User: What is the starting design, and how does it sit on its target?

The target, a four-helix bundle protein from a Halobacteriovoraceae bacterium: MSKKFRTLDLSIEQYQAIKKLKLKGEIRSQIERAALSVCLNLQEGNAKLTQKERRRFFNIAYASQCEVQLVLKLENIADLEELANSVGGHCYRLQHRTQGH

The starting nanobody: EVQLVESGGGLVQPGGSLRLSCAASDYTFSTNAFGWYRQAPGKGREFVAAIFATGTTLYADSVKGRFTISRDNSKNTVYLQMNSLRAEDTAVYYCAAYGPGERMTEYWGQGTQVTVSS

Backbone model:
């Protein structure tokens, strides 16, 4: 059920959109790697049994997402700003929910 | 309140080296990324380098191979080692830090002058 993990679905949409950008060289490689890392760490975190293990991967996902958002800002890619902000907010909230009280 | 303090700027001859430092005043501040930017007189602010919490680095093409960004997380400090300096590297260098939140929060230093002149 794709709606069970909306954050993952959004991150995949972001990754696919980033792959369509006409970026060059190392910056292209770095943002694609970062965007994929968001997806993979969200999936890994969602599969873990304990809150501590879930949090570890969601923290990595959030750090990777901040990398994506900074690169998008540096390259002035406004078309993806709304989607990237949404993924970022979701990652941030997942990080806090799994940390507990 | 987070304040960023740059240091290490100065006057240097072409081909020389400088090491810039930037420290966050609040050691409890969680920083997801640091960046270095520069602004030459009459120009806009230009990206130089960034280092992310993942350890990944990113450089502007104009400085690649000559500049190295690094960080010391225990001190909330970022460094920029500048080698093989050229006249076009003359600028005020600003550090930025990117904090956590629902939206990524940007913090900026006051800048440090780097002048490369014979």
């Amino acid at each position: 059920m794709s709606k069970k993990f909306r954050t993952l679905d959004l991150s995949i949409e972001q990754y696919q959109a980033i792959k369509k950008l006409k970026l060059k060289g190392e910056i292209r490689s770095q943002i694609e790697r970062a965007a994929l890392s968001v997806c993979l760490n969200l999936q890994e975190g969602n599969a873990k049994l304990t809150q501590k293990e879930r949090r570890r991967f969601f923290n990595i996902a959030y750090a990777s997402q901040c990398e994506v958002q900074l690169v998008l800002k540096l390259e002035n890619i406004a078309d993806l700003e709304e989607l990237a902000n949404s993924v970022g907010g979701h990652c941030y909230r997942l990080q806090h929910r799994t940390q507990g009280h | 309140e987070v304040q960023l303090v740059e240091s290490g700027g100065g006057l240097v001859q072409p081909g020389g080296s400088l090491r810039l430092s930037c420290a966050a005043s609040d050691y409890t501040f969680s920083t997801n990324a640091f960046g270095w930017y520069r602004q030459a007189p009459g120009k806009g602010r230009e990206f130089v380098a960034a280092i992310f919490a993942t350890g990944t680095t990113l450089y502007a093409d104009s400085v690649k191979g000559r500049f190295t960004i690094s960080r010391d997380n225990s001190k909330n400090t970022v460094y920029l080692q500048m080698n093989s300096l050229r006249a076009e590297d003359t600028a005020v260098y600003y550090c930025a830090a990117y904090g956590p939140g629902e939206r990524m929060t940007e913090y900026w230093g006051q800048g440090t002058q780097v002048t490369v002149s014979s």

Advisor: Every structure and binding effect described here is computed, not measured. Numbering is sequential along each chain, with no antibody scheme.

The nanobody lies across the target's helices. In CDR2, its F52 rests on target E67 and L70, T54 hydrogen-bonds to E67, and T56, T57 and L58 meet target Q30. CDR3 sets Y98 and M104 against target L70 and forms salt bridges from E102 to target R93 and E106 to target K73. CDR1's N32 touches target Y62 and C66. From the framework, Y37 and F47 cover target L74, while K64 pairs with target E26.

User: The first trial changes the binder by F52L and T54L. Does it bind more tightly than the start?

Advisor: No, it is predicted to bind less tightly. L52 still touches target E67 but loses the phenylalanine's contact with L70. L54 leans on target A63 and has no hydroxyl to offer E67. Either loss could matter, and the start remains the current lead.

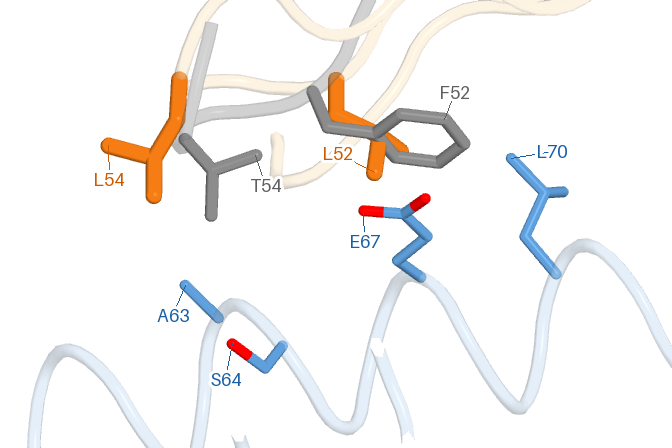
F52L and T54L near target A63, E67 and L70, with old side chains gray, new ones orange and target residues blue. Dashes in these pictures mark polar contacts in a single prediction; the description keeps to bonds found in a majority of the models.

User: With T31L, T54S and P100A, does binding match, exceed or fall short of the current lead's?

Advisor: It exceeds it in the prediction. In CDR1, L31 lies against target N59 and Y62, where threonine had no lasting contact. In CDR3, proline only grazed the target, whereas A100 nestles against Y62, Q65 and C66 and hydrogen-bonds to Y62 through its backbone. S54 keeps little contact with target E67. Binder G101 switches its backbone bond from target Y62 to Q69, and E102 gains one to target N85. The added packing and reseated loop may explain the gain. All three changes carry forward.

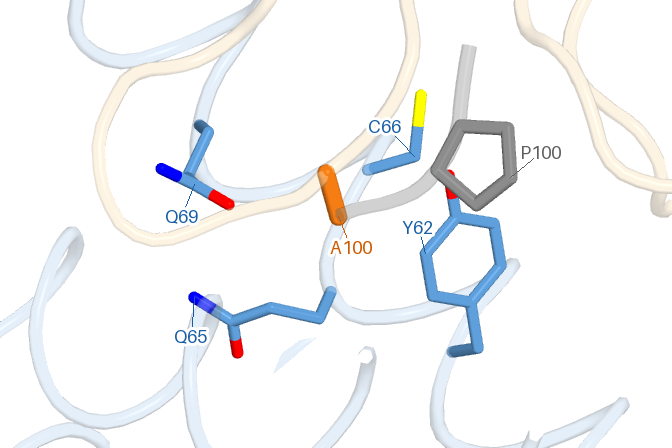
P100A near target Y62, Q65, C66 and Q69, with the old binder laid onto the new pose.

User: True or false: T57H, A100Y and E106S make a weaker binder.

Advisor: True, the modelled binding weakens. H57 loses the backbone bond to target Q30, and uncharged S106 gives up the salt bridge to target K73. Y100 still touches target Y62 and C66, trading the bond to Y62 for one to C66's backbone, while binder L31 comes off the target. The blame cannot be divided, and the current lead stays.

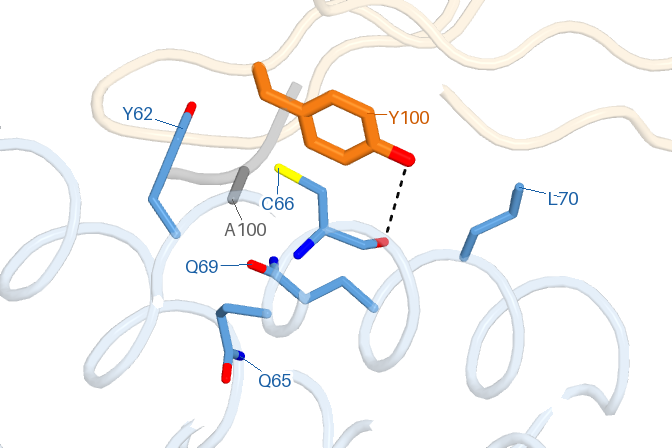
A100Y beside target Y62, Q65, C66 and Q69.

User: I can only afford changes that improve binding. Do L31S and E102D qualify?

Advisor: They don't; predicted binding goes down. Little S31 touches target Y62 but no longer N59. D102 keeps the backbone bond to target N85 and swaps contact with G89 for a salt bridge to R93. That charge pair apparently fails to offset the lost packing.

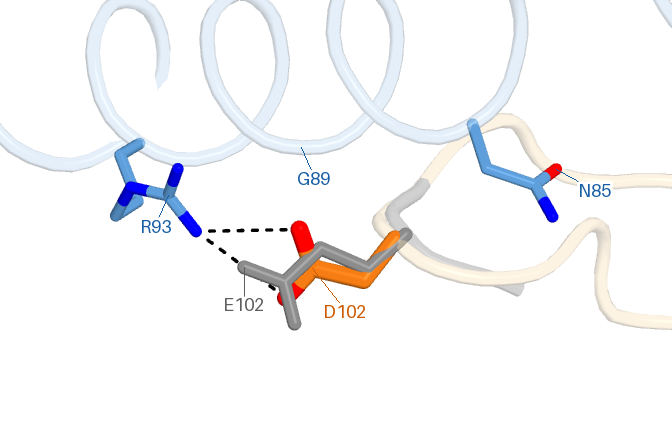
E102D with target N85, G89 and R93.

User: How does a variant with N32D and Y98L compare with the current lead?

Advisor: It is expected to bind more weakly. D32 gains a hydrogen bond to target Y62, where asparagine only brushed C66. But L98 covers just target L70, whereas tyrosine also reached K73, and binder M104 loses K73 too. Thinner coverage there is a plausible cause.

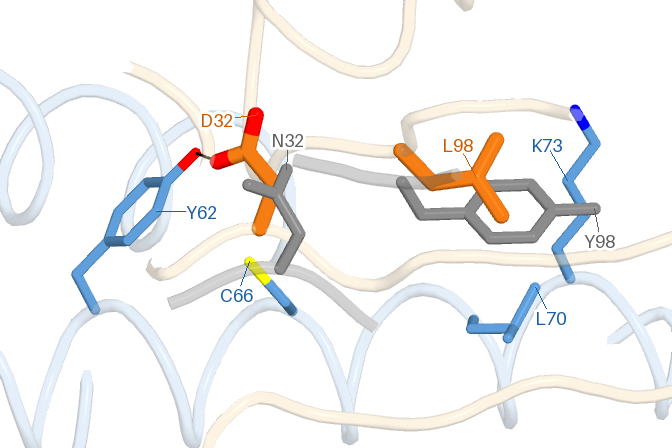
Y98L and N32D near target Y62, C66, L70 and K73.

User: Is binding worse or better with L31F and F52V?

Advisor: Much worse, by prediction, and the nanobody shifts. F31 finds no stable contact in place of leucine's with target N59 and Y62. V52 seems too short to cover target E67 and L70. Binder A100 lets go of target Y62, and new contacts with C66, L70 and L74 do not appear to compensate.

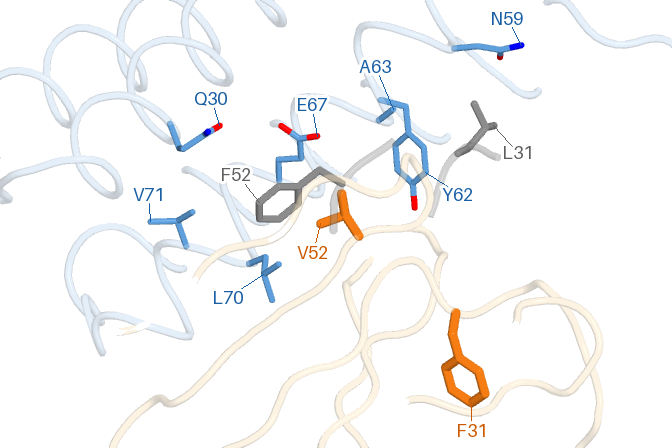
F52V and L31F with target N59, Y62, E67 and L70.

User: Does Y98K alone bind more tightly than the current lead?

Advisor: No, far less tightly in the model, which finds no reliable placement. The binder's tyrosine lay against target L70 and K73. Lysine probably covers the leucine poorly and brings a positive charge next to another.

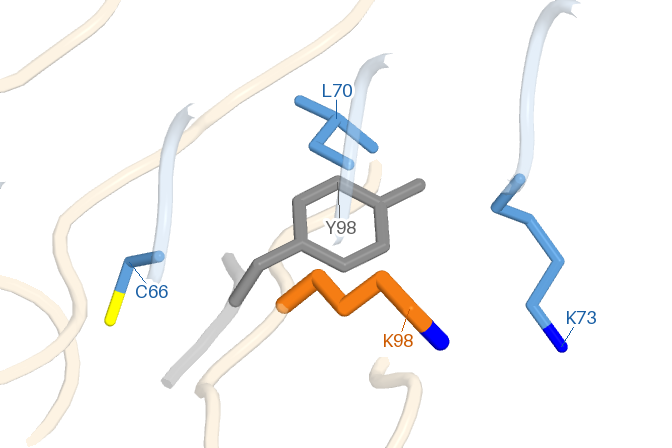
Y98K beside target C66, L70 and K73.

User: Do L31K and Y98L retain, exceed or fall short of the current lead's binding?

Advisor: They fall far short in the prediction, with no dependable pose. The replaced residues touched target N59 and Y62, and L70 and K73, respectively. Y98L kept a pose when paired with N32D, so the charge at binder position 31 may add to the damage.

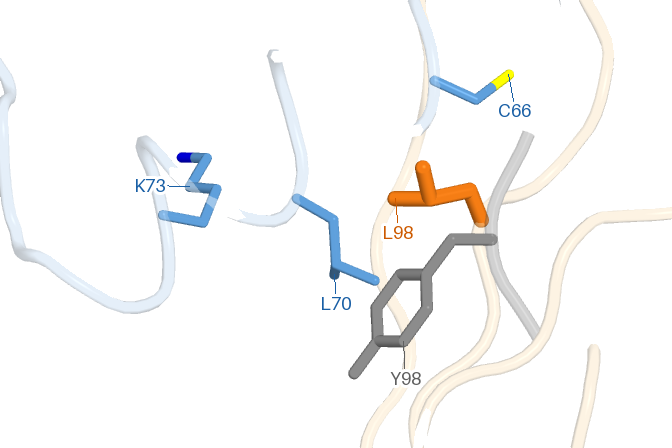
Y98L beside target C66, L70 and K73.

User: True or false: N32L and G99R weaken binding.

Advisor: False, the computed binding strengthens. The contacts don't explain why. L32 loses asparagine's faint touch on target C66, R99 only skims target Y62 and C66 as glycine did, and binder A100 loses target Q65. An effect on loop shape is conceivable. Both changes join the current lead.

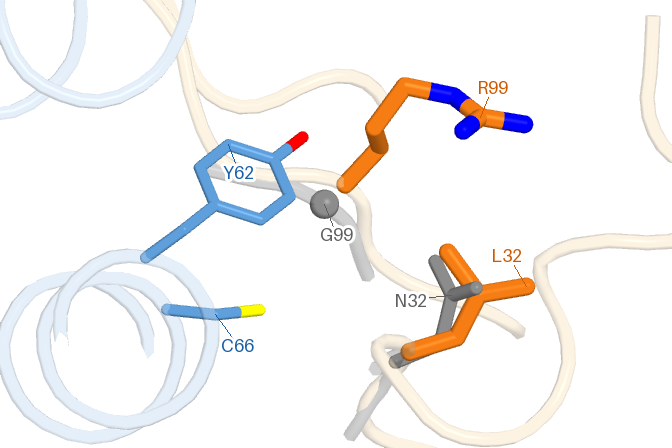
G99R and N32L near target Y62 and C66.

User: If I pay only for improvements, is T57L worth making?

Advisor: No, predicted binding drops. The backbone bond to target Q30 survives, and binder Y37 gains contact with target L74, so the contacts offer no explanation. Perhaps this CDR2 position prefers a small polar side chain.

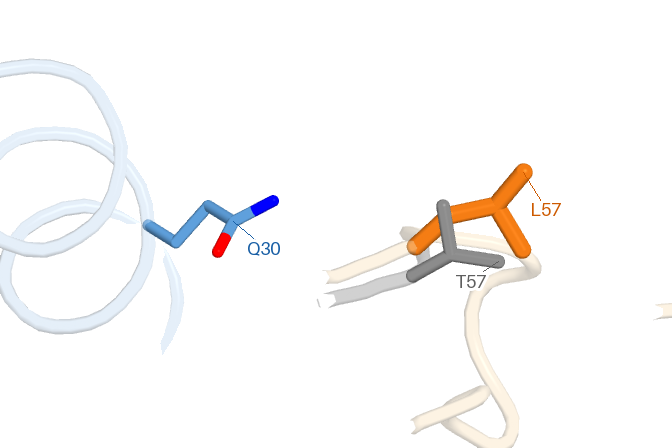
T57L beside target Q30.

User: Describe how T56I, L58A and G101E bind relative to the current lead.

Advisor: Far more weakly, the prediction says, with no trustworthy arrangement. Isoleucine lacks the hydroxyl suited to binder T56's bond with target R33. Alanine removes most of the side chain that met target I27 and Q30. Glutamate adds bulk and charge where the binder's backbone bonded to target Q69. Any of these could be responsible.

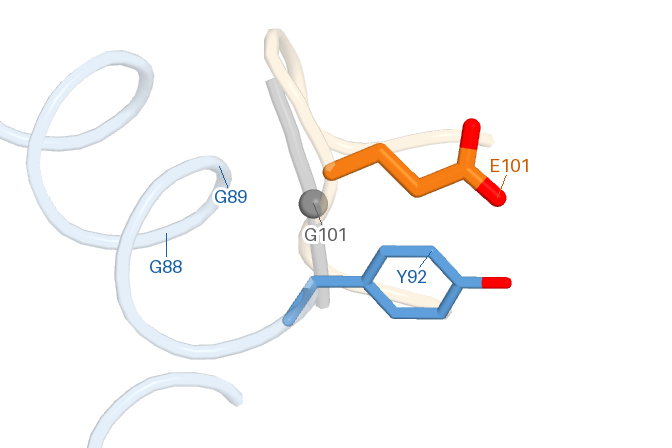
G101E near target G88, G89 and Y92.

User: Are F52W and G101Y better or worse for binding?

Advisor: Far worse as modelled, and no convincing pose emerges. Tryptophan may be too large for phenylalanine's place on target E67 and L70, or tyrosine may crowd the close approach of CDR3 to target Q69. The trial cannot separate them.

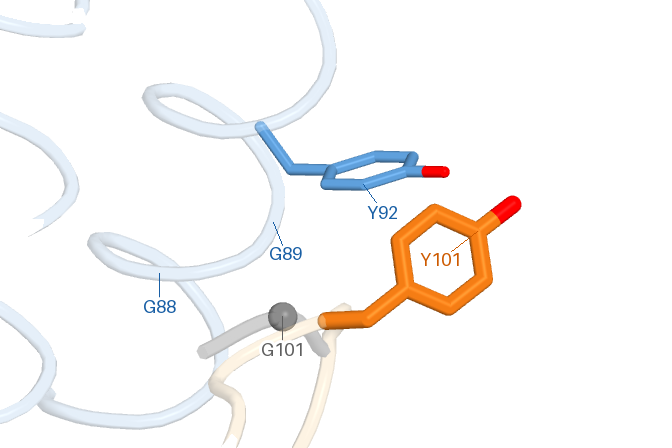
G101Y near target G88, G89 and Y92.

User: Do F52M and T57S give tighter binding than the current lead?

Advisor: No, predicted binding is about as tight. M52 preserves the contacts with target E67 and L70, suggesting that a long, flexible hydrophobic chain can stand in for the ring. S57 stays small and polar and keeps the backbone bond to target Q30. Neither is carried forward.

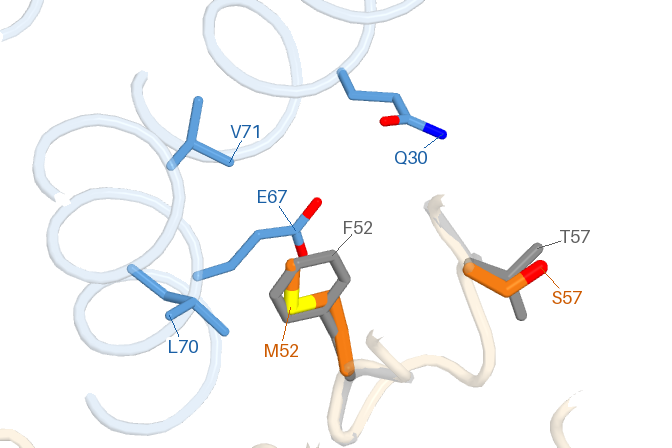
F52M and T57S with target Q30, E67 and L70.

User: Where do L31K, F52L and M104V land: level with the current lead, above it or below?

Advisor: Far below it in computed binding, without a credible pose. Lysine puts a charge where leucine met target N59 and Y62, and F52L lost target L70 in an earlier combination. Valine may also lack methionine's reach to target Q69, L70 and K73.

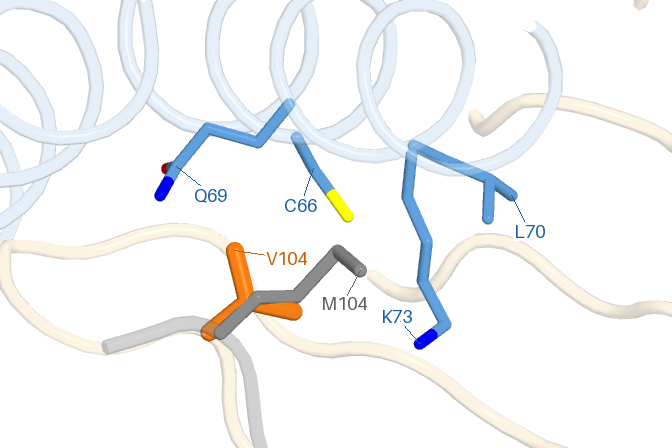
M104V near target Q69, L70 and K73, with the variant laid onto the earlier design's pose.

User: True or false: L31Q with F52L makes a weaker binder.

Advisor: True, it is predicted to be much weaker, and its placement is unresolved. Glutamine is a polar substitute for the leucine on target N59 and Y62, and L52 offers less surface to target E67 and L70. Weakening both patches together may be too much.

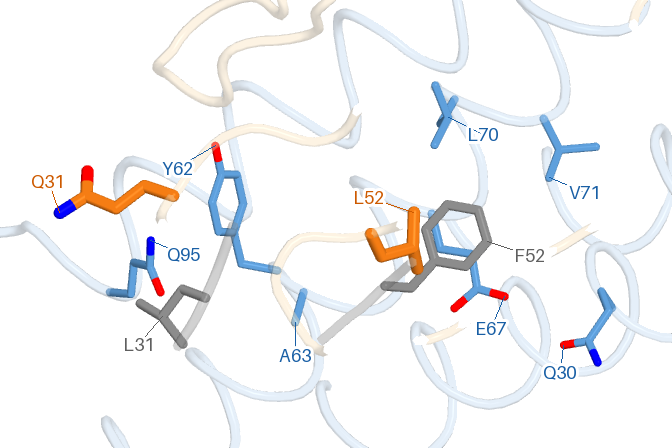
F52L and L31Q near target Y62, E67 and L70.

User: Do L31P and G101L earn a place in a budget reserved for gains?

Advisor: They don't; expected binding falls steeply, and no reliable pose remains. Proline constrains CDR1 and removes the leucine that touched target N59 and Y62. L101 adds bulk where glycine's backbone bonded to target Q69. Either could unseat the binder.

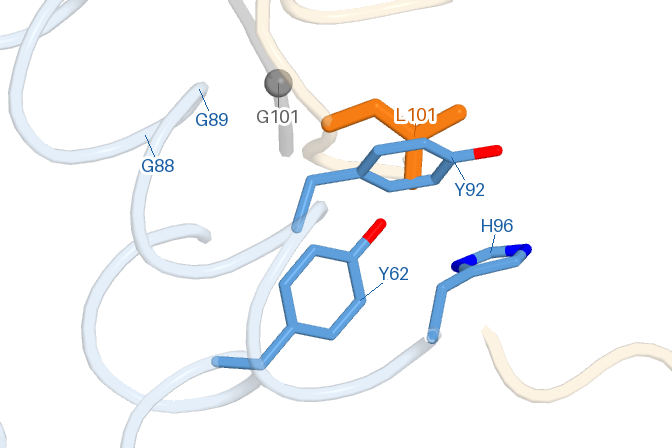
G101L near target G88, G89 and Y92, with the variant laid onto the earlier design's pose.

User: How does M104L compare with the current lead?

Advisor: It binds more tightly in the prediction. This CDR3 leucine touches the same target residues as methionine, Q69, L70 and K73, so the contacts alone don't account for the gain. A less flexible hydrophobic side chain may fit more snugly or cost less to immobilize. The change enters the current lead.

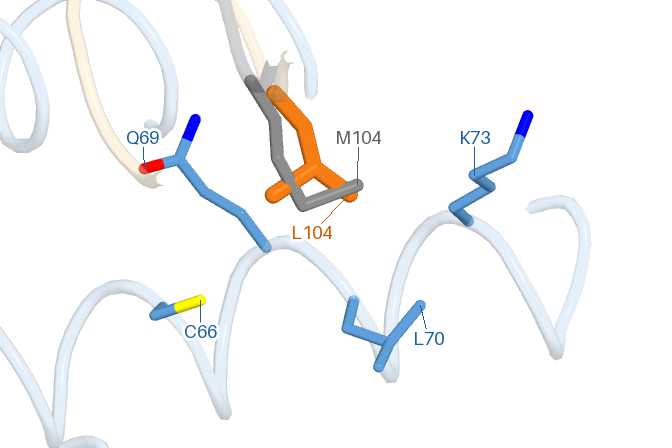
M104L beside target Q69, L70 and K73.

User: Is binding worse or better with A100Q?

Advisor: Much worse, as predicted, with no settled pose. Alanine sat against target Y62 and C66, its backbone bonded to Y62. A longer polar side chain probably suits that largely nonpolar spot poorly. Size alone seems insufficient to explain it, since the variant with tyrosine there kept a pose.

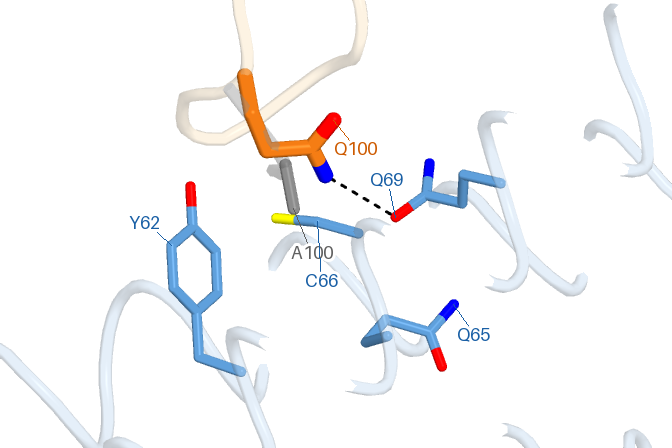
A100Q beside target Y62, Q65, C66 and Q69.

User: Which design is best overall?

Advisor: The one carrying T31L, N32L, T54S, G99R, P100A and M104L. It is predicted to bind far better than the start, with a confidently modelled interface.

Its sequence: EVQLVESGGGLVQPGGSLRLSCAASDYTFSLLAFGWYRQAPGKGREFVAAIFASGTTLYADSVKGRFTISRDNSKNTVYLQMNSLRAEDTAVYYCAAYRAGERLTEYWGQGTQVTVSS

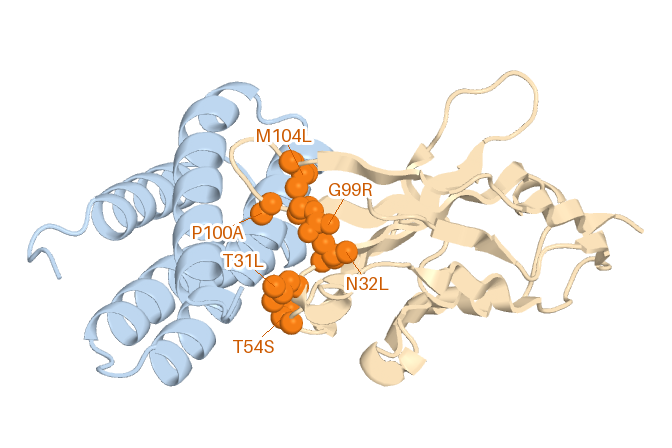
The final complex, with the target pale blue, the binder pale orange and side chains that differ from the start as orange spheres.

User: What does this target want from a binder?

Advisor: The predictions favor hydrophobic cover around target L70, supplied by binder F52, Y98 and L104, with F47 on target L74 and L58 on target I27. Methionine appears tolerable at binder position 52. Around target Y62, they favor leucine at binder position 31 and a small alanine at 100. Glycine at 101 seems to let the binder's backbone approach target Q69 and G89.

Polar contacts surround this core. Binder S54 and T56 hydrogen-bond to target E67, the backbones of T57 and E102 bond to target Q30 and N85, and K64 and E106 pair with target E26 and K73. Binder L32 and R99 arrive together with a predicted gain but no clear interface role.

The clearest changes to avoid, each tested alone, are Y98K, A100Q and, less severely, T57L. The predictions also disfavor variants that replace L31 or G101, or put leucine, valine or tryptophan at 52, although those changes are only seen in combinations.